Mutating a nanobody against an ArpU family regulator

The target is an ArpU family phage transcriptional regulator from Sharpea.

Target sequence: MNEKQEIIRIIKQYHQAINYLHYESLCYIPATTHLIKDGPRSQGCYMSHQLEKKMRAERCIQVIEEAKNHIGEEFYFIIEQDFIKHSDKYWYLEYYSKATYYRKKKAAMQAFLAYMSLFLEFYDE

Starting nanobody, numbered sequentially rather than by an antibody scheme: QVQLQESGGGLVQPGGSLRLSCAASGFTIRKVVMSWVRQAPGEGREWVSSIVVSSGIPYYDDSVKGRFTIARDNVKNTLYLLMDSLKSDDTAVYYCTTVLRNRRTGEIRSVWGQGTQVTVSS

Modelled complex:
């Protein structure tokens, strides 16, 4: 999988996390629905599962948005325009020559992937 | 306890040099990205430099490239910032920072030191 495809995969997860949290905030699931369909044991499992999904979505967003402190604001801006916002194809002409943009985009992609790959490491307490 | 502690700041003349240190405890820096971020009075935080500690690959903001060098010592579990050709614009509190993921809970934790003051007086 090339660098561009890997970033697209990561950003797809980011957008899915944002959409999940937005949908959850707009939708209300009454407690009586849980009692009617699933009973107390299933209700507990259902609520634990929903909490885990929410927490995973929040962590995904947090990791990606924190990247600006570890790859820099400029590199993050390039990632944001090209992958997160899907800005106009030529958005960069307001800021860069084509040659400068290509060079900086390549560096930004490499820095972003290096940053993201290291979240598989854990600390012990 | 997870902790980062910066040291090595001070008052220096323009054109001078300083070496900042960031001692890490409670985790090994070998497996993370370590970063320096600075903040001048009344300003937002500004990213300075990062290093992928395992590979040693560094990244720099354009404003410090060629003047600053980020380095690490895996044995001492310490991050460094070697600052040369200092300018008045470099005056700021310098923080080291990283992001950790708790293996048991998956919780993401942004870890920051308390900072060290660098003052470049004209």
């Amino acid at each position: 999988m090339n660098e561009k495809q890997e970033i697209i995969r990561i950003i797809k997860q980011y957008h899915q996390a944002i959409n999940y949290l937005h949908y959850e905030s707009l939708c209300y699931i009454p407690a009586t629905t849980h009692l009617i369909k699933d009973g107390p044991r299933s209700q507990g499992c259902y609520m634990s599962h929903q909490l885990e999904k929410k927490m995973r979505a929040e962590r995904c967003i947090q990791v990606i948005e924190e990247a600006k402190n570890h790859i820099g604001e400029e590199f993050y801006f390039i990632i944001e325009q090209d992958f997160i916002k899907h800005s106009d194809k030529y958005w960069y002409l307001e800021y860069y020559s084509k040659a400068t943009y290509y060079r900086k985009k390549k560096a930004a992609m490499q820095a972003f992937l290096a940053y993201m790959s290291l979240f598989l490491e854990f600390y012990d307490e | 306890q997870v902790q980062l502690q910066e040291s090595g700041g001070g008052l220096v003349q323009p054109g001078g040099s300083l070496r900042l240190s960031c001692a890490a405890s409670g985790f090994t820096i070998r497996k993370v990205v370590m970063s320096w971020v600075r903040q001048a009075p009344g300003e937002g935080r500004e990213w300075v430099s990062s290093i992928v500690v395992s590979s040693g690959i560094p990244y720099y903001d354009d404003s410090v490239k060629g003047r600053f060098t980020i380095a690490r010592d895996n044995v001492k579990n310490t991050l460094y910032l070697l600052m040369d050709s200092l300018k008045s614009d470099d005056t700021a509190v310098y923080y080291c920072t990283t992001v950790l993921r708790n293996r048991r809970t998956g919780e993401i934790r942004s870890v920051w030191g308390q900072g060290t003051q660098v003052t470049v007086s004209s």

Every structure and binding outcome here is a computed prediction, not a measurement.

The first variant is V32→L + Y59→H + L100→Y. In the starting binder, V32 grazes target L118, Y59 rests on target A111, and L100 lies against target Y123. Under these mutations, interaction is predicted to be strongly disfavoured. No reliable pose emerges to show which is responsible, and the starting design remains the incumbent, the best so far, on which each variant is built.

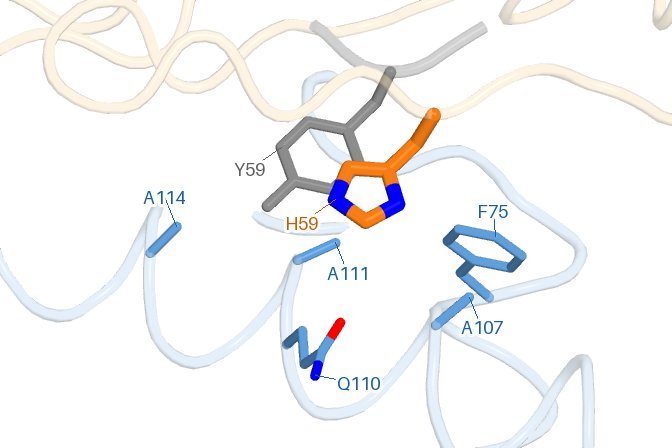
Binder Y59→H near target F75, Q110 and A111, with the old side chain gray, the new one orange and target residues blue. Each close-up shows one of several predicted models, with close polar atoms joined by dashes; some don't hold up in repeat predictions, and the text doesn't count them.

Next is S35→Q + V99→W + R101→M. Binder S35 hydrogen-bonds to target H70, V99 sits against target E66, H70 and F119, and R101 contacts target F122 and Y123. With this set, modelled binding comes out far weaker than the incumbent's. There is no dependable pose, but two larger side chains beside target H70 could crowd it.

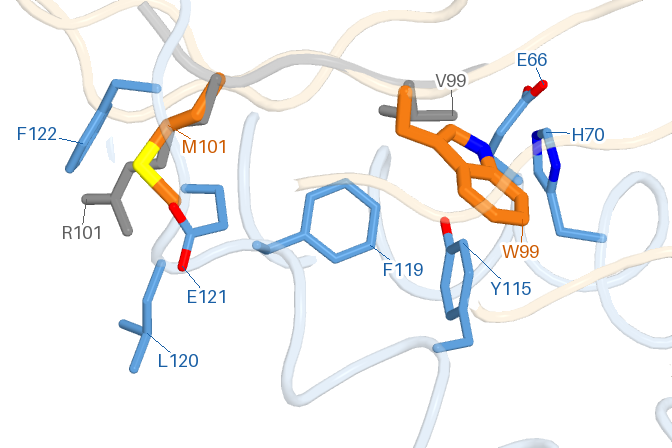
Binder V99→W + R101→M, overlaid on the earlier pose, near target H70, F119 and F122.

K31→R + G106→Y + E107→P + I108→L mostly alters CDR3. Binder K31 forms a salt bridge with target E121, the G106 backbone hydrogen-bonds to target R59, E107 brushes that arginine, and I108 covers target R59, Q62 and V63. This variant is expected to bind much less strongly. Proline might distort the loop, though the complex is too uncertain to tell.

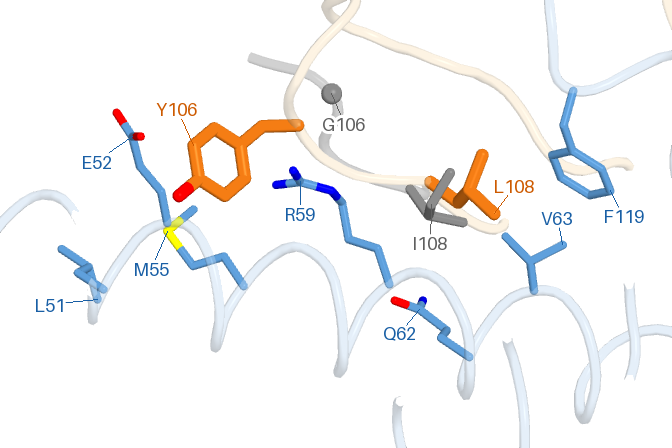
Binder I108→L + G106→Y, overlaid on the earlier pose, near target R59, Q62 and V63.

R101→L + R109→Q removes two CDR3 arginines. Binder R101 lies on target F122 and shares a backbone hydrogen bond with target Y123, which R109 only skims. Introducing the pair raises predicted affinity, making this the incumbent. L101 loses that bond but contacts target F119 and F122, while Q109 makes no lasting contact. Leucine plausibly suits those aromatic rings better than a charged side chain, although neither mutation is tested alone.

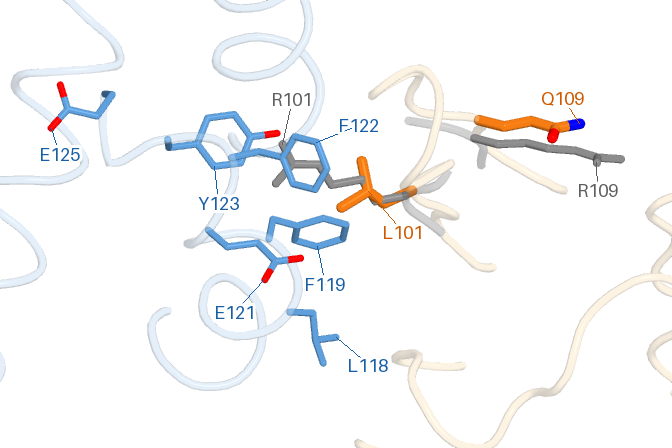
Binder R101→L + R109→Q near target F119, F122 and Y123.

Then comes K31→W + V99→M + R103→W. Binder K31 now just grazes target L118, V99 still meets target E66, H70 and F119, and R103 forms a salt bridge with target E121. The prediction is a far looser binder than the incumbent. Its placement is unresolved, so the lost charge pair and the added bulk are only suspects.

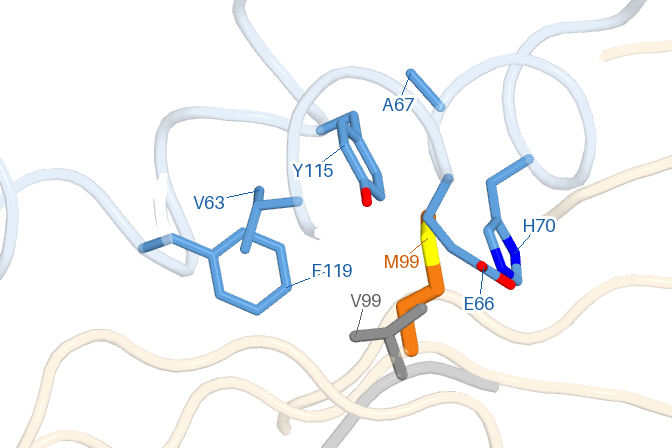
Binder V99→M, overlaid on the earlier pose, near target E66, H70 and F119.

V99→A + R103→F shrinks the valine facing target E66, H70 and F119 and replaces the arginine paired with target E121. Under this variant, the modelled interaction is heavily disfavoured. No trustworthy structure results, but alanine could leave a cavity, and phenylalanine cannot form a salt bridge.

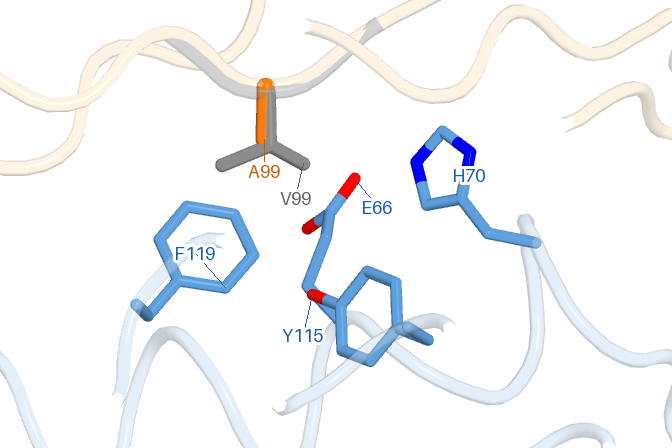
Binder V99→A, overlaid on the earlier pose, near target E66, H70 and F119.

K31→N + V32→Y + L101→Y + R103→A spans CDR1 and CDR3. Binder K31 and V32 both skim target L118, L101 lies on target F119 and F122, and R103 pairs with target E121. With these mutations, computed binding comes out far weaker. The pose is uncertain; losing the arginine may matter, but so may either bulky tyrosine.

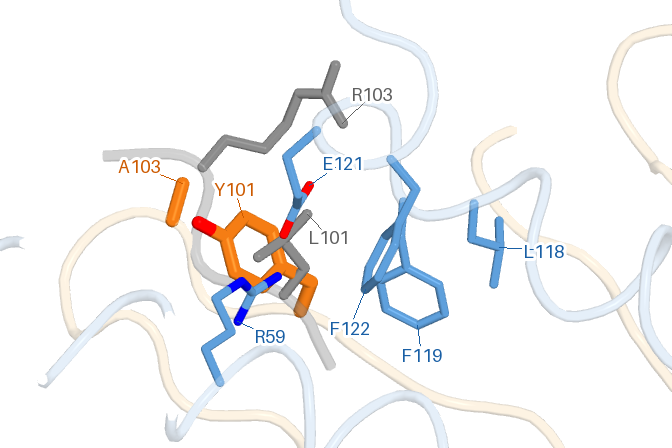
Binder L101→Y + R103→A near target F119, E121 and F122.

S50→L + G106→Y + S110→N changes hydrogen-bonding positions. Binder S50, in CDR2, bonds to the backbone of target H70, the G106 backbone to target R59, and S110 to target E66. The variant is predicted to bind much less strongly. Y106 keeps its backbone bond and adds packing against target R59 and Y123. However, L50 only brushes target A111, A114 and Y115, and N110 touches target E66 without bonding. The added packing probably cannot repay the loss of the serines' hydrogen bonds.

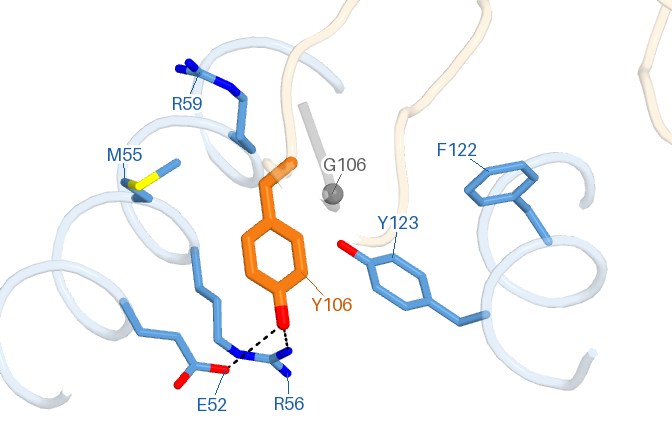
Binder G106→Y near target M55, R59 and Y123.

Now take V52→F + V99→L + E107→D. Binder V52, in CDR2, hardly reaches target A114, V99 contacts target E66, H70 and F119, and E107 has no steady partner. Introducing these mutations raises modelled affinity, and all three are carried forward. F52 spreads over target A114, Y115 and L118, L99 meets target V63, E66 and F119, and D107 grazes target M55 and R59. Fuller coverage of hydrophobic helix surface is the likely benefit, though the credit cannot be divided.

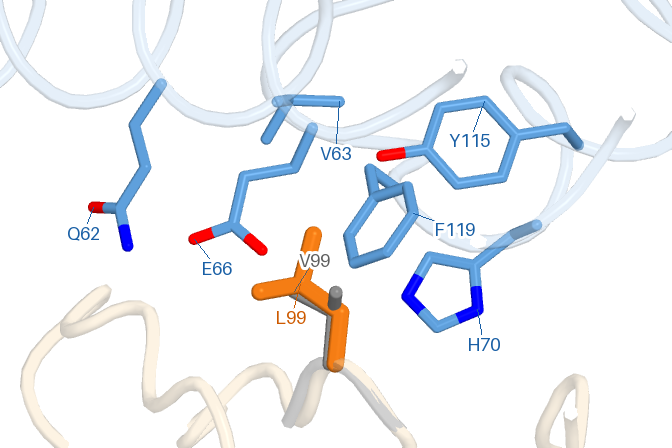
Binder V99→L near target V63, E66 and F119.

V53→A + S55→A + L101→P changes two CDR2 residues without stable contacts, plus the leucine now resting on target F119 alone. The binder is predicted to be about on par with the incumbent, which stays. P101 touches both target F119 and F122, A53 skims target L118, and A55 remains free. Binder F52 loses target L118, so gains and losses may cancel.

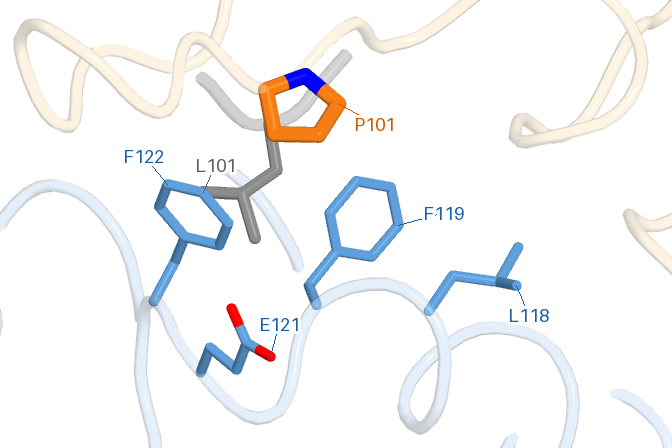
Binder L101→P near target F119 and F122.

In F52→W + Y59→F + L101→Y, every new side chain is aromatic. Binder F52 covers target A114, Y115 and L118, Y59 meets target F75 and A111, and L101 touches target F119. Under this variant, interaction is expected to be strongly disfavoured. W52 keeps the same partners, F59 loses target F75, and Y101 gains target F122. These modest contact changes do not explain so large a drop.

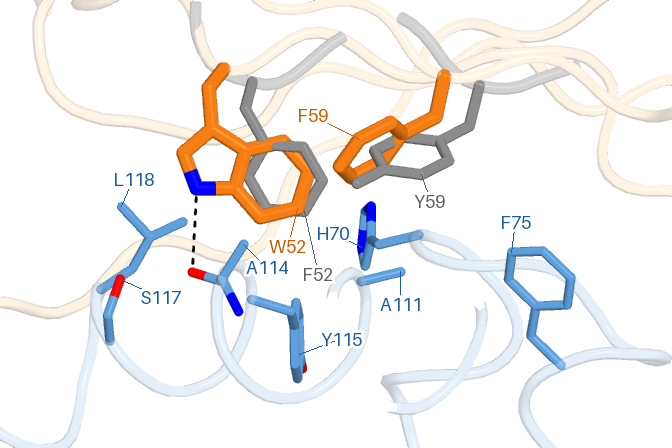
Binder F52→W + Y59→F near target F75, A111, Y115 and L118.

T98→R + L101→I + R103→A lies wholly in CDR3. Binder T98 lightly touches target H70, L101 rests on target F119, and R103 makes only glancing contact with target E121 in this incumbent. With the three mutations, predicted binding comes out far weaker. No clear pose is found. Every variant lacking R103 has fared badly, but always with other mutations, here including a long, charged side chain near target H70.

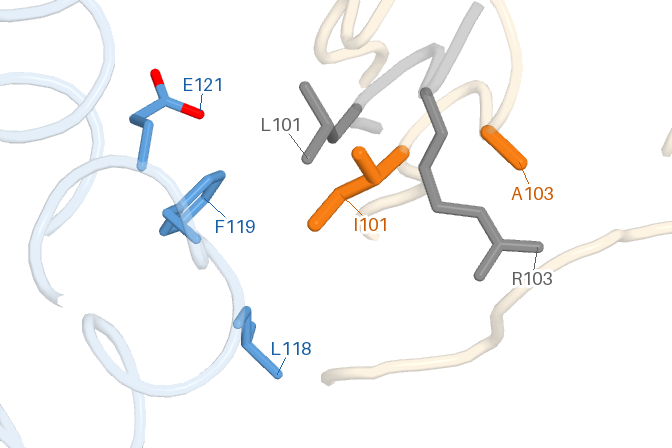
Binder L101→I + R103→A near target L118, F119 and E121.

Next comes V53→A + S54→E + P58→T + L101→P. The three CDR2 residues have no persistent contacts, and binder L101 sits on target F119. This variant is predicted to bind more strongly and becomes the incumbent. A53 settles against target L118, P101 contacts target F119 and F122, and binder R103 regains its salt bridge with target E121. V53→A + L101→P made little difference alongside S55→A, so the gain seems to depend on E54, T58 or keeping S55. Neither E54 nor T58 holds a target contact, suggesting an indirect effect, perhaps on loop shape.

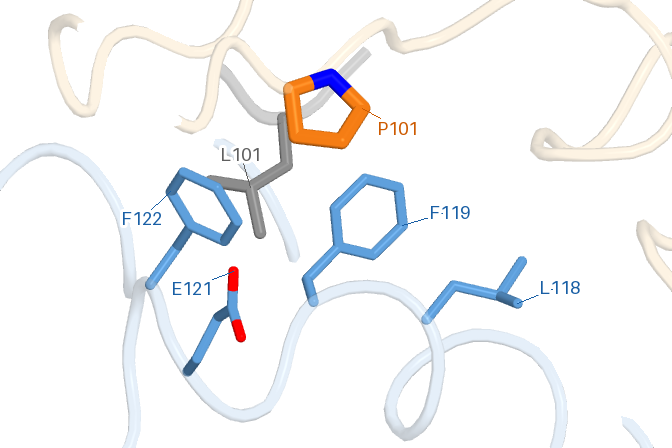
Binder L101→P near target L118, F119, E121 and F122.

V33→P + Y59→E replaces a CDR1 valine nestled against target H70, Y115 and L118 and the CDR2 tyrosine on target A111. Introducing the pair sharply lowers predicted affinity. The model cannot place the binder reliably. Proline may disturb the backbone, and glutamate would bring a charge to a nonpolar contact.

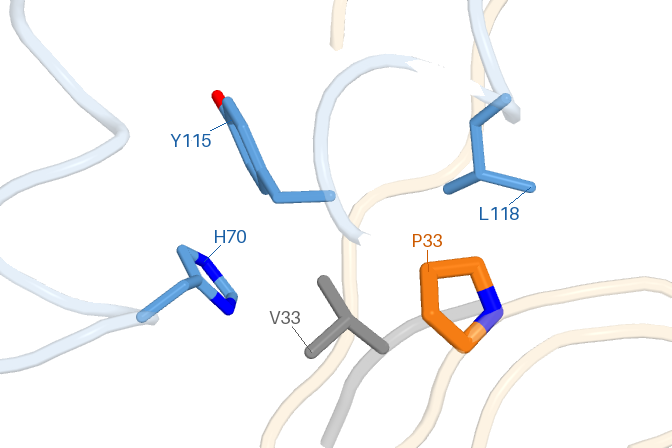
Binder V33→P near target H70, Y115 and L118.

V33→A + S35→Y + G106→T + I108→V changes that same valine on target H70, Y115 and L118. Binder S35 hydrogen-bonds to target N69 and H70, the G106 backbone to target R59, and I108 contacts target R59, Q62, F119 and F122. The expected result is a much looser binder. With no settled pose, one guess is that tyrosine overfills the serine's site while A33 and V108 give up packing.

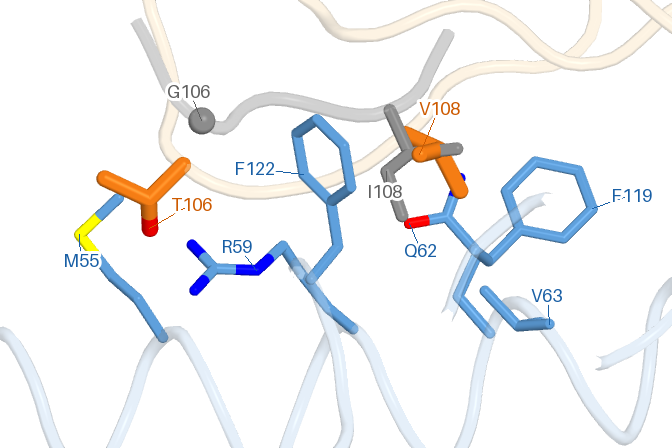
Binder I108→V + G106→T, overlaid on the earlier pose, near target R59, Q62 and F122.

In T28→P + I108→V + S110→K, binder T28 in CDR1 has no regular partner, I108 spans target R59, Q62, F119 and F122, and S110 hydrogen-bonds to target E66. Under this variant, the computed interaction is disfavoured. P28 stays free, and K110 forms a salt bridge with target E66. V108 gains target V63 but loses R59, F122 and the backbone bond to Q62, which may outweigh the new charge pair.

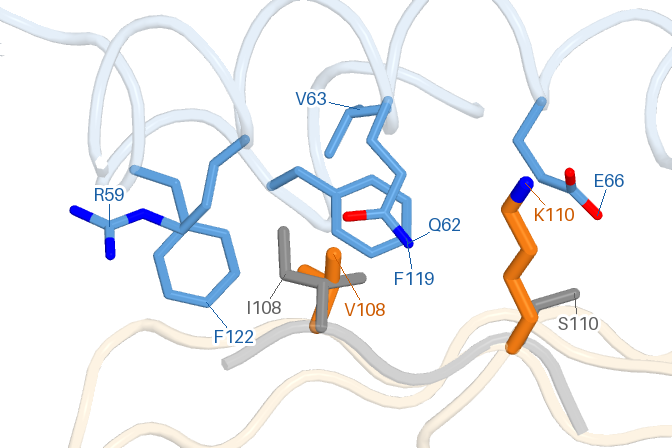
Binder I108→V + S110→K near target Q62, V63, E66 and F119.

S50→N + L99→V alters the serine bonded to the backbone of target H70 and the leucine against target V63, E66 and F119. With both mutations, modelled binding comes out far weaker. No convincing pose remains. Since earlier incumbents dock with V99, suspicion falls more on N50, which may be too large for the serine's site.

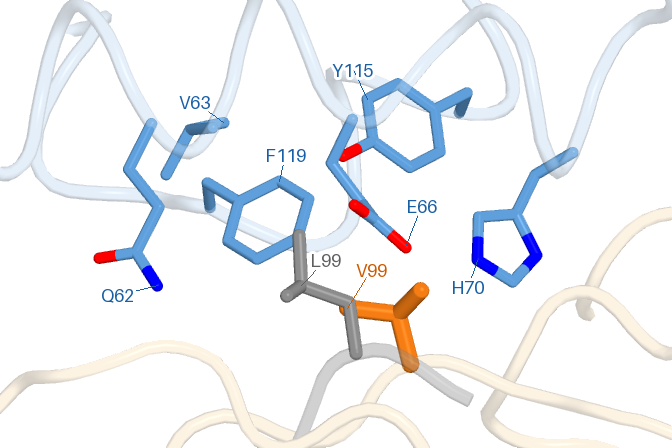
Binder L99→V near target V63, E66 and F119.

I108→Y + S110→R enlarges the isoleucine on target R59, Q62, F119 and F122 and the serine bonded to target E66. This variant is predicted to bind far less strongly. Its contacts cannot be assigned, but the extra bulk could keep CDR3 from lying against the helix.

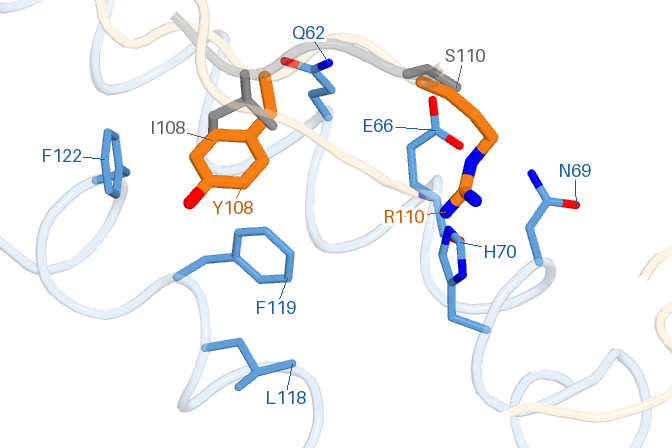
Binder I108→Y + S110→R, overlaid on the earlier pose, near target Q62, E66 and F119.

The best design overall carries V52→F + V53→A + S54→E + P58→T + V99→L + R101→P + E107→D + R109→Q. It has a confidently modelled interface and is predicted to bind far better than the start.

Final sequence: QVQLQESGGGLVQPGGSLRLSCAASGFTIRKVVMSWVRQAPGEGREWVSSIFAESGITYYDDSVKGRFTIARDNVKNTLYLLMDSLKSDDTAVYYCTTLLPNRRTGDIQSVWGQGTQVTVSS

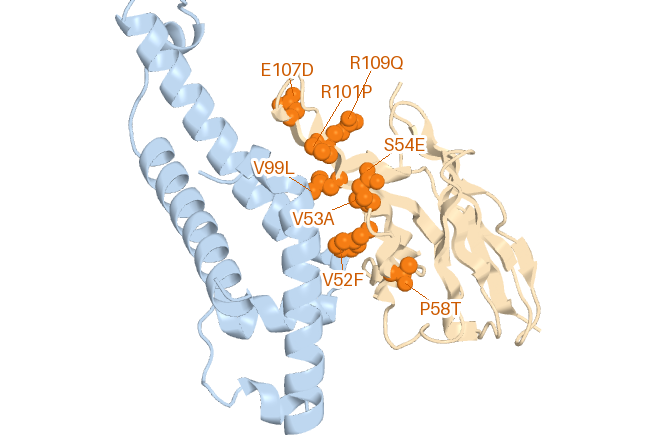
The whole final complex, with the target pale blue, the binder pale orange and side chains that differ from the start as orange spheres.

The predictions favour a binder that covers this target's hydrophobic helix faces with closely fitting nonpolar side chains. Binder V33, F52 and A53 together cover target A114, Y115 and L118, with Y59 on target A111. Binder L99, P101 and I108 gather around target F119, the latter two also reaching F122. Framework W47 and W112 lie along target N69 to G72.

Around that packing, the models favour keeping small hydrogen-bonding residues: binder S35 and S50 at target H70, S110 at target E66, and G106 at target R59. They also retain salt bridges from binder R103 to target E121 and from binder D62 to target K104.

The predictions argue against enlarging those serines, removing R103, or replacing V33, Y59 or I108, and against tryptophan, methionine or alanine at binder position 99 and tyrosine at 101. Because every variant combines mutations, these are warnings about combinations rather than proof against any single substitution.